The surface this antibody Fv covers is a patch of helices and adjoining loops on a helix-turn-helix protein from Pontibacter, where acidic, polar and hydrophobic side chains lie close together.

Target: MIFVIVSSCSVVKQREELLKALGIKIKEARIAKGLSHVQLASEADIAVSQVWRIETGKVNVTVVTLYAIADALDVSIYELLDSSRRGI

Starting design: VH: EVQLLESGGGVVQPGGSLRLSCAASGFIFGFYNMNWVRQAPGRGLEWVSAISGDGSSTYYADSVKGRFTISRDNSKNTLYLQMNSLRAEDTAVYYCAKDKRLFHFRSRRPTIGYWGQGTLVTVSS VL: DIVMTQSPLSLPVTPGEPASISCRSSQSLLNSNGNNYLDWYLQKPGQSPQLLIYLASRRASGVPDRFSGSGSGTDFTLKISRVEAEDVGVYYCMQSLQLPLTFGQGTRLEIK

The two are predicted to dock like this:
């Protein structure tokens, strides 16, 4: 039980850090391209609230949605996933 | 790098047939709509045909409907254009073109982001 | 079909000077989402077309900032703030709102 709880907690922290890093990259790219949340949502064909949740790390974005966001931002998907260039 | 390489162009008599191929690389082929666009010598651009990323939907310009068939093989990363009943007016450079935007079930507003180098089709007697 | 009309069809320019190309559509390209579905392409001599501007005003990756697009609805403009020798070629507008995709006739930009 203790090993399972510790392992699950560690995975949750790693997931949260990854999703926050991705959200920062997406927000930085959106701002650099001069897009509002509404404009990015429209071009990526997702809800505006979903853009907000993705940028704040509140949702585990699907691969298809991530590709749609990268296309809408006109950036490489690798630029969004590169953890060595975390924002801030 | 997005790369699109067309092949299969050549000289053919009116009424003849040709099959164009486009080898794609540098992107997930099945995620994107693909197009054929042509340019007659010394003239402007004319959209010819489009196919959805999964191949389920095909579209044609009125000038080619019933004579041309667009298809794709996503396992081979290849786009095709079968051209039958060719006419002199079909003489052009044919470009393979990748949509800029990811294929979405709800969005159908294509922007052509990348073009191949083209292959010349000449229809003459 | 949406008819796209470009002017001028021939545009001789002196290097370092601005250039402007107009594109008009037979119906509005403004979608309810607020985007104008109008793209600009450059075909340099001996090359295939390349995307310059999409959604009327957004520069594609790698396009110099001397290129800008503007306009809404049925009237659109491509501007080059200072023309360089490498800008020679034929410029096409294209509507991306609906199929069939339709292009303007092209504007040949040449150095005087």
């Amino acid at each position: 039980m203790i090993f399972v709880i510790v392992s699950s907690c560690s995975v949750v922290k790693q997931r949260e850090e990854l999703l926050k890093a991705l959200g920062i990259k997406i927000k930085e790219a959106r701002i650099a391209k001069g897009l509002s949340h509404v404009q990015l949502a429209s071009e990526a064909d997702i809800a505006v609230s979903q853009v907000w949740r993705i940028e704040t790390g509140k949702v585990n974005v699907t691969v298809v949605t991530l590709y749609a966001i990268a296309d809408a931002l006109d950036v490489s998907i690798y630029e969004l996933l590169d953890s060595s260039r975390r924002g801030i | 790098e997005v790369q699109l390489l067309e092949s299969g162009g050549g000289v053919v008599q009116p009424g003849g047939s040709l099959r164009l191929s486009c080898a794609a690389s540098g992107f997930i082929f099945g995620f994107y709509n693909m197009n054929w666009v042509r340019q007659a010598p010394g003239r402007g651009l004319e959209w010819v045909s489009a196919i959805s990323g999964d191949g389920s939907s095909t579209y044609y310009a009125d000038s080619v409907k019933g004579r041309f068939t667009i298809s794709r093989d996503n396992s081979k990363n290849t786009l095709y254009l079968q051209m039958n009943s060719l006419r002199a007016e079909d003489t052009a450079v044919y470009y393979c073109a990748k949509d800029k935007r990811l294929f979405h079930f709800r969005s159908r507003r294509p922007t052509i982001g990348y073009w191949g180098q083209g292959t010349l089709v000449t229809v003459s007697s | 079909d949406i008819v796209m009309t470009q002017s001028p069809l021939s545009l001789p320019v002196t290097p370092g000077e601005p250039a402007s190309i107009s594109c008009r559509s037979s119906q509005s390209l403004l979608n309810s989402n607020g985007n104008n579905y109008l793209d600009w392409y450059l075909q340099k001599p001996g090359q295939s077309p390349q995307l310059l501007i999409y959604l009327a005003s957004r520069r594609a990756s790698g396009v110099p900032d001397r290129f800008s697009g503007s306009g809404s609805g049925t009237d659109f403009t491509l501007k080059i703030s200072r023309v360089e020798a490498e800008d020679v070629g034929v410029y096409y507008c294209m509507q991306s709102l609906q199929l069939p995709l339709t292009f303007g006739q092209g504007t040949r930009l040449e150095i005087k």

All structures and binding outcomes here come from computation rather than measurement. Numbering is sequential along each chain. Binder residues are marked heavy or light, and unmarked residues are the target's. Each mutant is made from the baseline, the best design so far, and compared with it.

## Mutant 1

Does heavy F31Y/L102I/S107R improve binding, or is it a liability?

Prediction: Neither; it's neutral, and the start remains the baseline. The starting design has no reliable placement, so its contacts are unknown. In the mutant, heavy Y31 grazes V64 and Y67, while heavy I102 rests against Y67 and A68 and hydrogen-bonds to D71 through its backbone. Heavy R107 bonds to the E43 backbone.

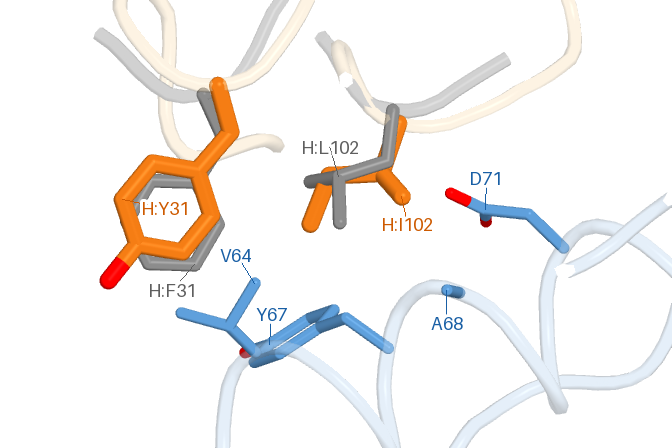
Heavy L102I/F31Y near V64, Y67, A68 and D71, with old side chains gray, new ones orange and target residues blue. Dashes in these pictures mark polar contacts in a single prediction; the description keeps to bonds found in a majority of the models.

## Mutant 2

How does heavy R101Y/F105P with light N35F compare with the baseline in affinity?

Prediction: It outperforms the baseline and replaces it. A defined pose emerges, with heavy Y101 hydrogen-bonding to E43 and lying against E43 and D71. Light F35 covers Q39 and E43, while heavy P105 makes no lasting contact. The new aromatic rings may help seat the binder, though no edit is tested alone.

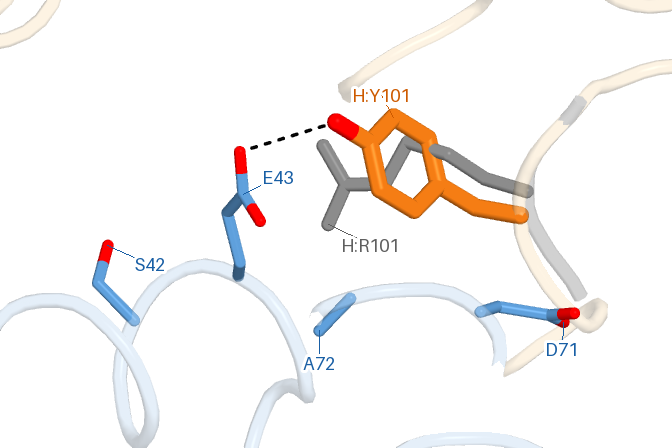
Heavy R101Y with S42, E43, D71 and A72.

## Mutant 3

Would heavy I28V/Y101K/L102I outcompete the baseline for the target?

Prediction: Yes, plausibly it would, and the edits carry forward. Heavy K101 replaces tyrosine's hydrogen bond to E43 with a salt bridge and a bond to that residue's backbone. Heavy I102 keeps leucine's contacts with A68 and D71. The charge pairing may outweigh a looser fit of heavy V28 against Y67 and the loss of heavy R109's contacts with S42 and E43.

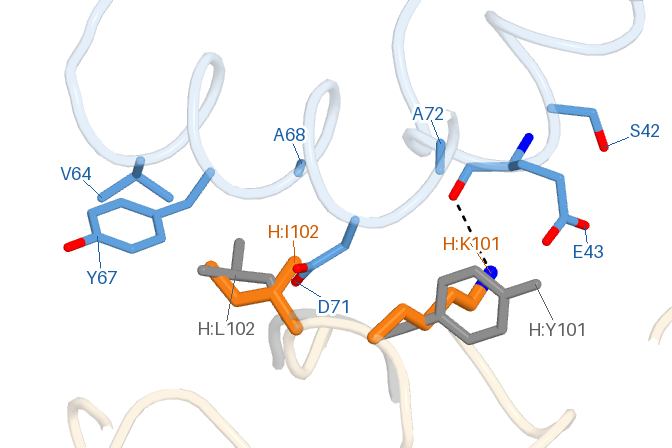
Heavy L102I/Y101K with E43, Y67, A68 and D71.

## Mutant 4

Does heavy K100R/G113K make this a better binder?

Prediction: Yes, it does, and it becomes the baseline. Heavy K100 pairs with D74, whereas the longer arginine forms a salt bridge with E43 and keeps the hydrogen bond to the D71 backbone. Heavy K113 takes over D74, which glycine does not engage. Pairing both acids probably helps, although heavy H104 loses its hydrogen bond to D45.

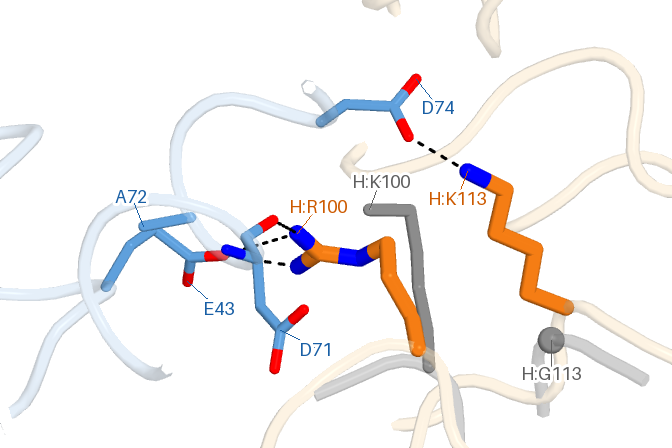
Heavy K100R/G113K with E43, D71, A72 and D74.

## Mutant 5

Is heavy R100K/S107G an improvement or a liability?

Prediction: It's a large liability, so the baseline stays. Heavy K100 gives up the E43 salt bridge and leans toward D74, and neighboring heavy K101 loses contacts with E43 and D71. Heavy S107G removes only a faint touch on D45. Losing arginine is the likelier cause, though glycine could also loosen the loop.

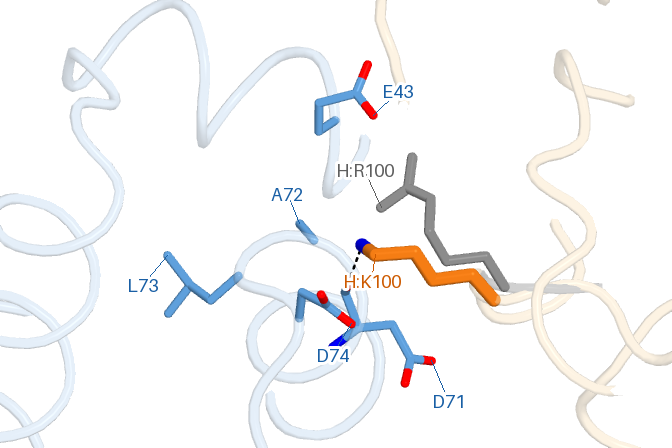
Heavy R100K with E43, D71 and D74.

## Mutant 6

In affinity, where does heavy Y32I/K101R with light Y54H stand against the baseline?

Prediction: It falls short and is dropped. Heavy I32 lacks the hydroxyl and ring with which tyrosine holds D71, and light H54, in the framework, has less contact with D74. Heavy R101 still pairs with E43, but the pose shifts, and contacts with Y67, A68 and D45 are lost. Either tyrosine may help hold the orientation.

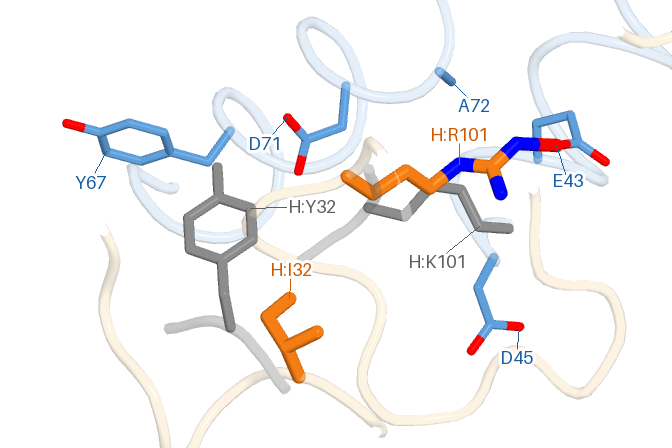
Heavy K101R/Y32I with E43, D45, Y67 and D71.

## Mutant 7

Would heavy S107G with light F35K/Y37S outcompete the baseline?

Prediction: No, plausibly it would lose, so the baseline holds. Light K35 only skims Q39 and E43, where phenylalanine fits closely. Light S37 and heavy G107 lose faint contacts with E43 and D45 respectively, and light R58 lets go of K33 and L35. Despite the nearby acid, a positive charge seems a poor substitute for the ring.

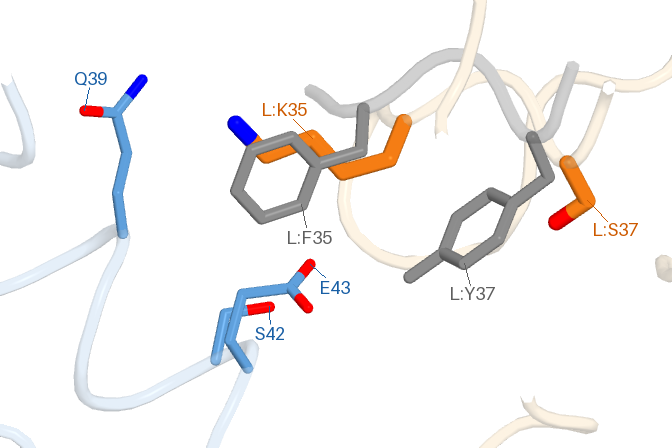
Light F35K/Y37S with Q39, S42 and E43.

## Mutant 8

Does heavy S107R with light R59S make a better binder?

Prediction: No, it's about the same, and neither edit is kept. Heavy R107 turns a glancing contact with D45 into a salt bridge, while light S59 grazes D74 as arginine does. An extra ion pair need not help, perhaps because both charges must shed water to form it.

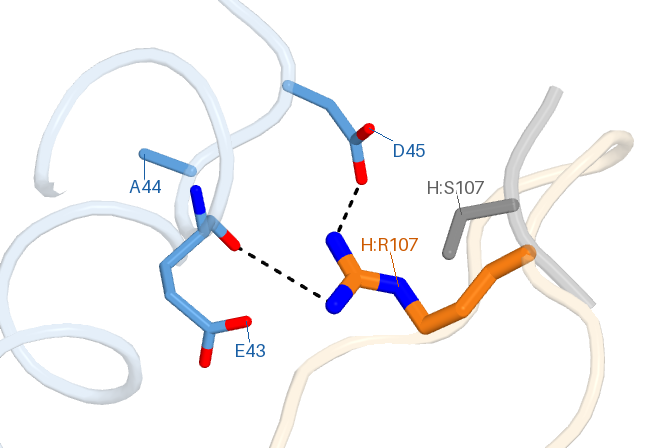
Heavy S107R with E43, A44 and D45.

## Mutant 9

Does heavy H104T with light A60I help binding or hurt it?

Prediction: It helps, and both edits join the baseline. Heavy T104 keeps histidine's contact with D45 and adds a hydrogen bond, plausibly because a short hydroxyl side chain suits this carboxylate. Light I60, like alanine, hardly reaches D74. Elsewhere, heavy I102 meets V64, heavy R106 meets D45, and light S61 hydrogen-bonds to D74, so the benefit may be distributed.

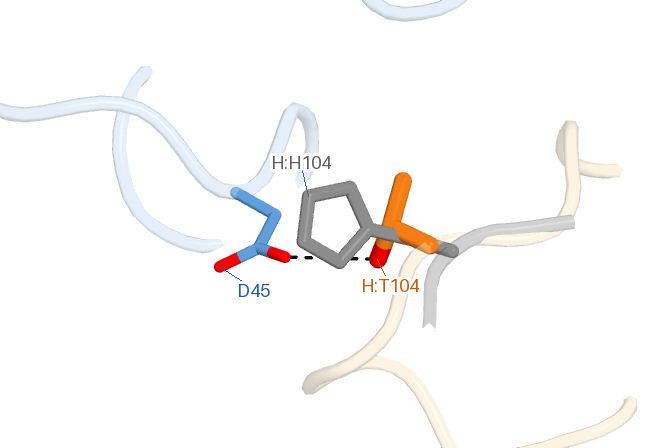
Heavy H104T with D45.

## Mutant 10

How does the affinity of heavy G53N/R109S/P110Y compare with the baseline's?

Prediction: It comes out ahead and is carried forward. None of these positions steadily touches the target before or after, so direct contacts don't explain the gain. Heavy R106 gains a backbone hydrogen bond to D45 while heavy I102 leaves V64, suggesting an adjustment of CDR-H3, the third heavy-chain binding loop.

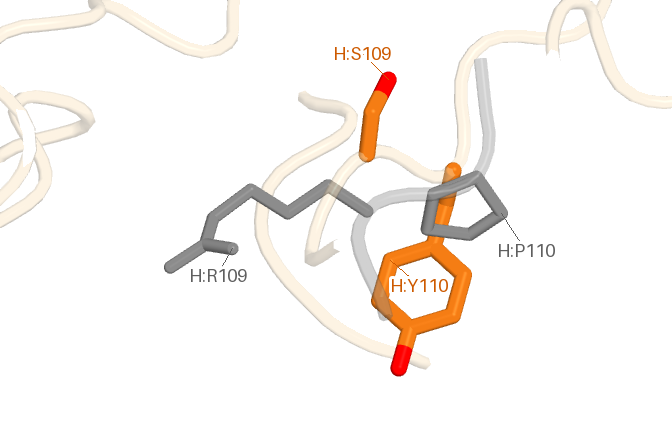
Heavy R109S/P110Y, with no target residue near enough to draw.

## Mutant 11

Would heavy P105L with light L55P beat the baseline to the target?

Prediction: No, plausibly it would lose by a wide margin, and it is discarded. Light P55 loses leucine's contact with E43. Heavy K101 also fits less closely against E43, and light R58 loses its bond to the K33 backbone. Heavy position 105 brushes D45 either way. Removing one proline and adding another could reshape either loop.

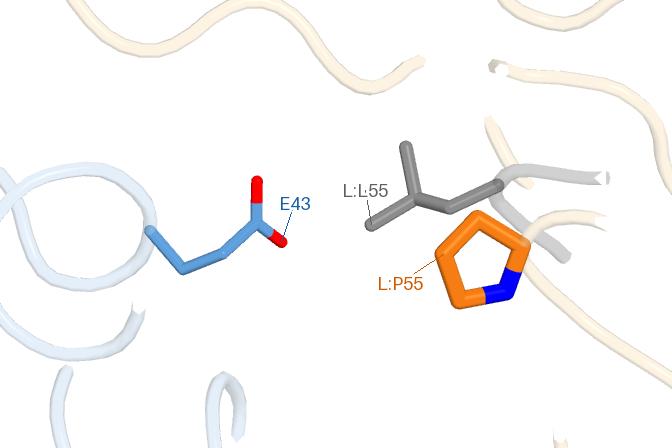
Light L55P with E43.

## Mutant 12

Does heavy F31Y/Y32F/R100L make this a better binder?

Prediction: No, a far worse one, and the baseline stands. Uncharged heavy L100 cannot form the E43 salt bridge, and heavy F32 lacks the hydroxyl for bonding to D71. Heavy Y31 leaves Y67 and only grazes V64. Any of these losses could contribute.

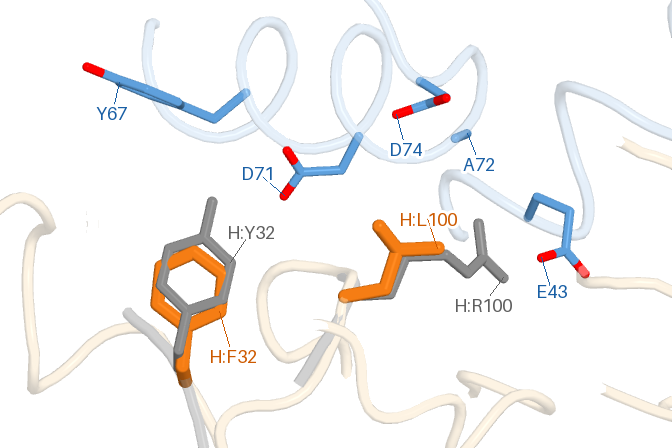
Heavy R100L/Y32F with E43, Y67, D71 and D74.

## Mutant 13

Does heavy T104A with light N33D/F35R improve binding, or is it a liability?

Prediction: It's a serious liability and is not kept. Heavy A104 still touches D45 but loses the hydrogen bond. Light R35 gives up Q39, and both it and light R58 form salt bridges with E43. Light D33 stays at the edge of S42, adding negative charge near an acidic surface. The new bridges apparently cannot make up for the other changes.

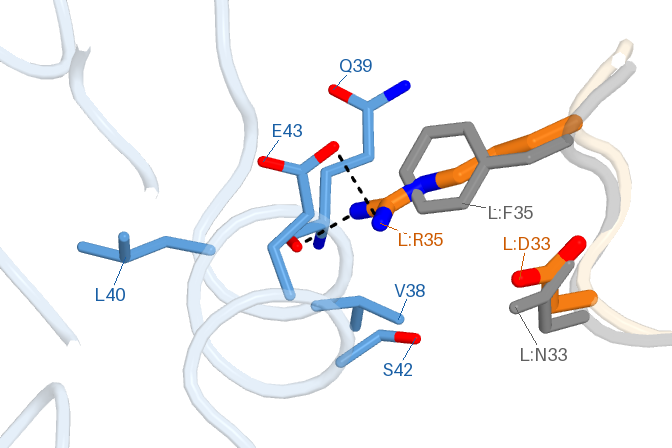
Light F35R/N33D with Q39, S42 and E43.

## Mutant 14

How does heavy V28L/R100K/I102F measure up to the baseline in affinity?

Prediction: It falls far short, leaving the baseline unchanged. Heavy K100 again abandons E43 for D71 and D74. Bulkier heavy F102 trades A68 for V64, and heavy L28 settles against Y67 as heavy F31 loses it. The echo of mutant 5 points to the missing arginine, without isolating it.

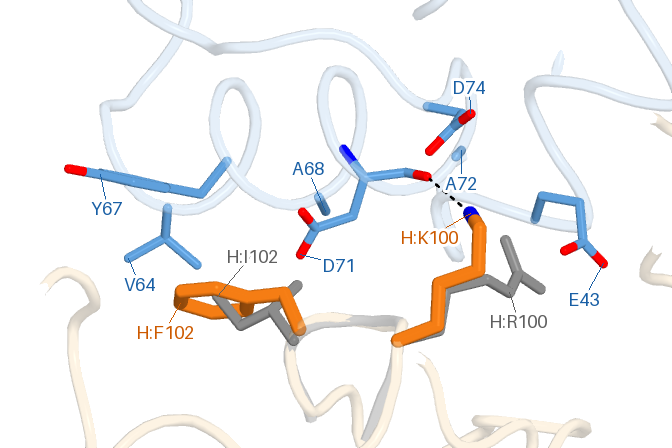
Heavy I102F/R100K with E43, V64, Y67, A68, D71 and D74.

## Mutant 15

Would heavy Y32K/P105A with light L55F outcompete the baseline?

Prediction: No, plausibly it would lose heavily, so the baseline remains. Heavy K32 loses tyrosine's hold on D71 despite its complementary charge. Heavy A105 drifts from D45, while light F55 preserves contact with E43. Heavy F31 and heavy I102 both leave Y67, and the latter also leaves A68. New contacts from heavy F103 to Y67 and light N33 to Q39 seem insufficient compensation.

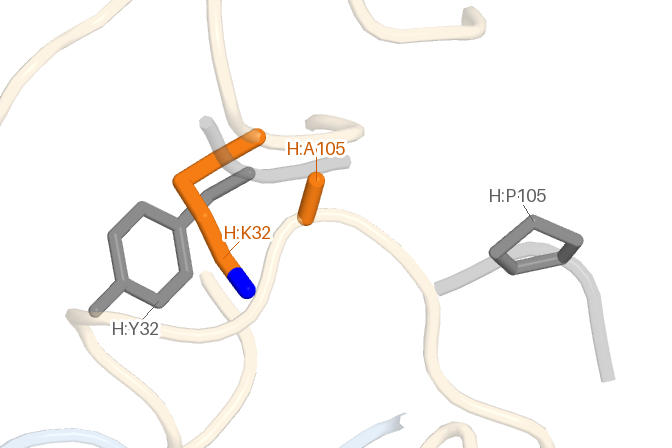
Heavy Y32K/P105A, with the old binder laid onto the new pose and no target residue near enough to draw.

## The final design

The best design overall is mutant 10, predicted to bind far better than the start, with moderate confidence in its modelled interface. It carries heavy I28V/G53N/K100R/R101K/L102I/H104T/F105P/R109S/P110Y/G113K and light N35F/A60I.

Final sequence: VH: EVQLLESGGGVVQPGGSLRLSCAASGFVFGFYNMNWVRQAPGRGLEWVSAISNDGSSTYYADSVKGRFTISRDNSKNTLYLQMNSLRAEDTAVYYCAKDRKIFTPRSRSYTIKYWGQGTLVTVSS VL: DIVMTQSPLSLPVTPGEPASISCRSSQSLLNSNGFNYLDWYLQKPGQSPQLLIYLASRRISGVPDRFSGSGSGTDFTLKISRVEAEDVGVYYCMQSLQLPLTFGQGTRLEIK

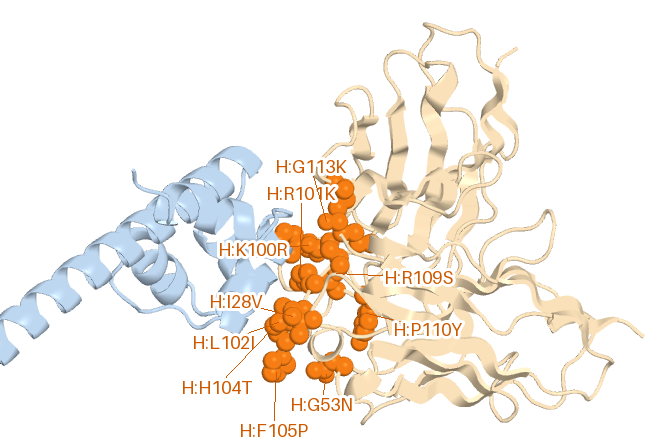
The whole final complex, with the target pale blue, the binder pale orange and side chains that differ from the start as orange spheres.

The predictions favor a CDR-H3 that places positive charges precisely: heavy R100 and heavy K101 at E43, heavy R106 at D45, and heavy K113 at D74. They also favor hydroxyl donors, with heavy Y32 at D71 and heavy T104 at D45.

Around these, they favor hydrophobic side chains: heavy F31 on Y67, heavy I102 on Y67 and A68, light F35 across Q39 and E43, and light L55 against E43. Light R58 and light S61 add hydrogen bonds to the target's loops at K33 and D74.

Because the edits come in groups, the cautions are inferences. The predictions argue against replacing heavy R100 or heavy Y32, removing the hydroxyl of heavy T104, putting a positive charge at light 35, or putting proline at light 55. On this acidic surface, they favor added charge only where it preserves the main hydrogen bonds and the close fit around it.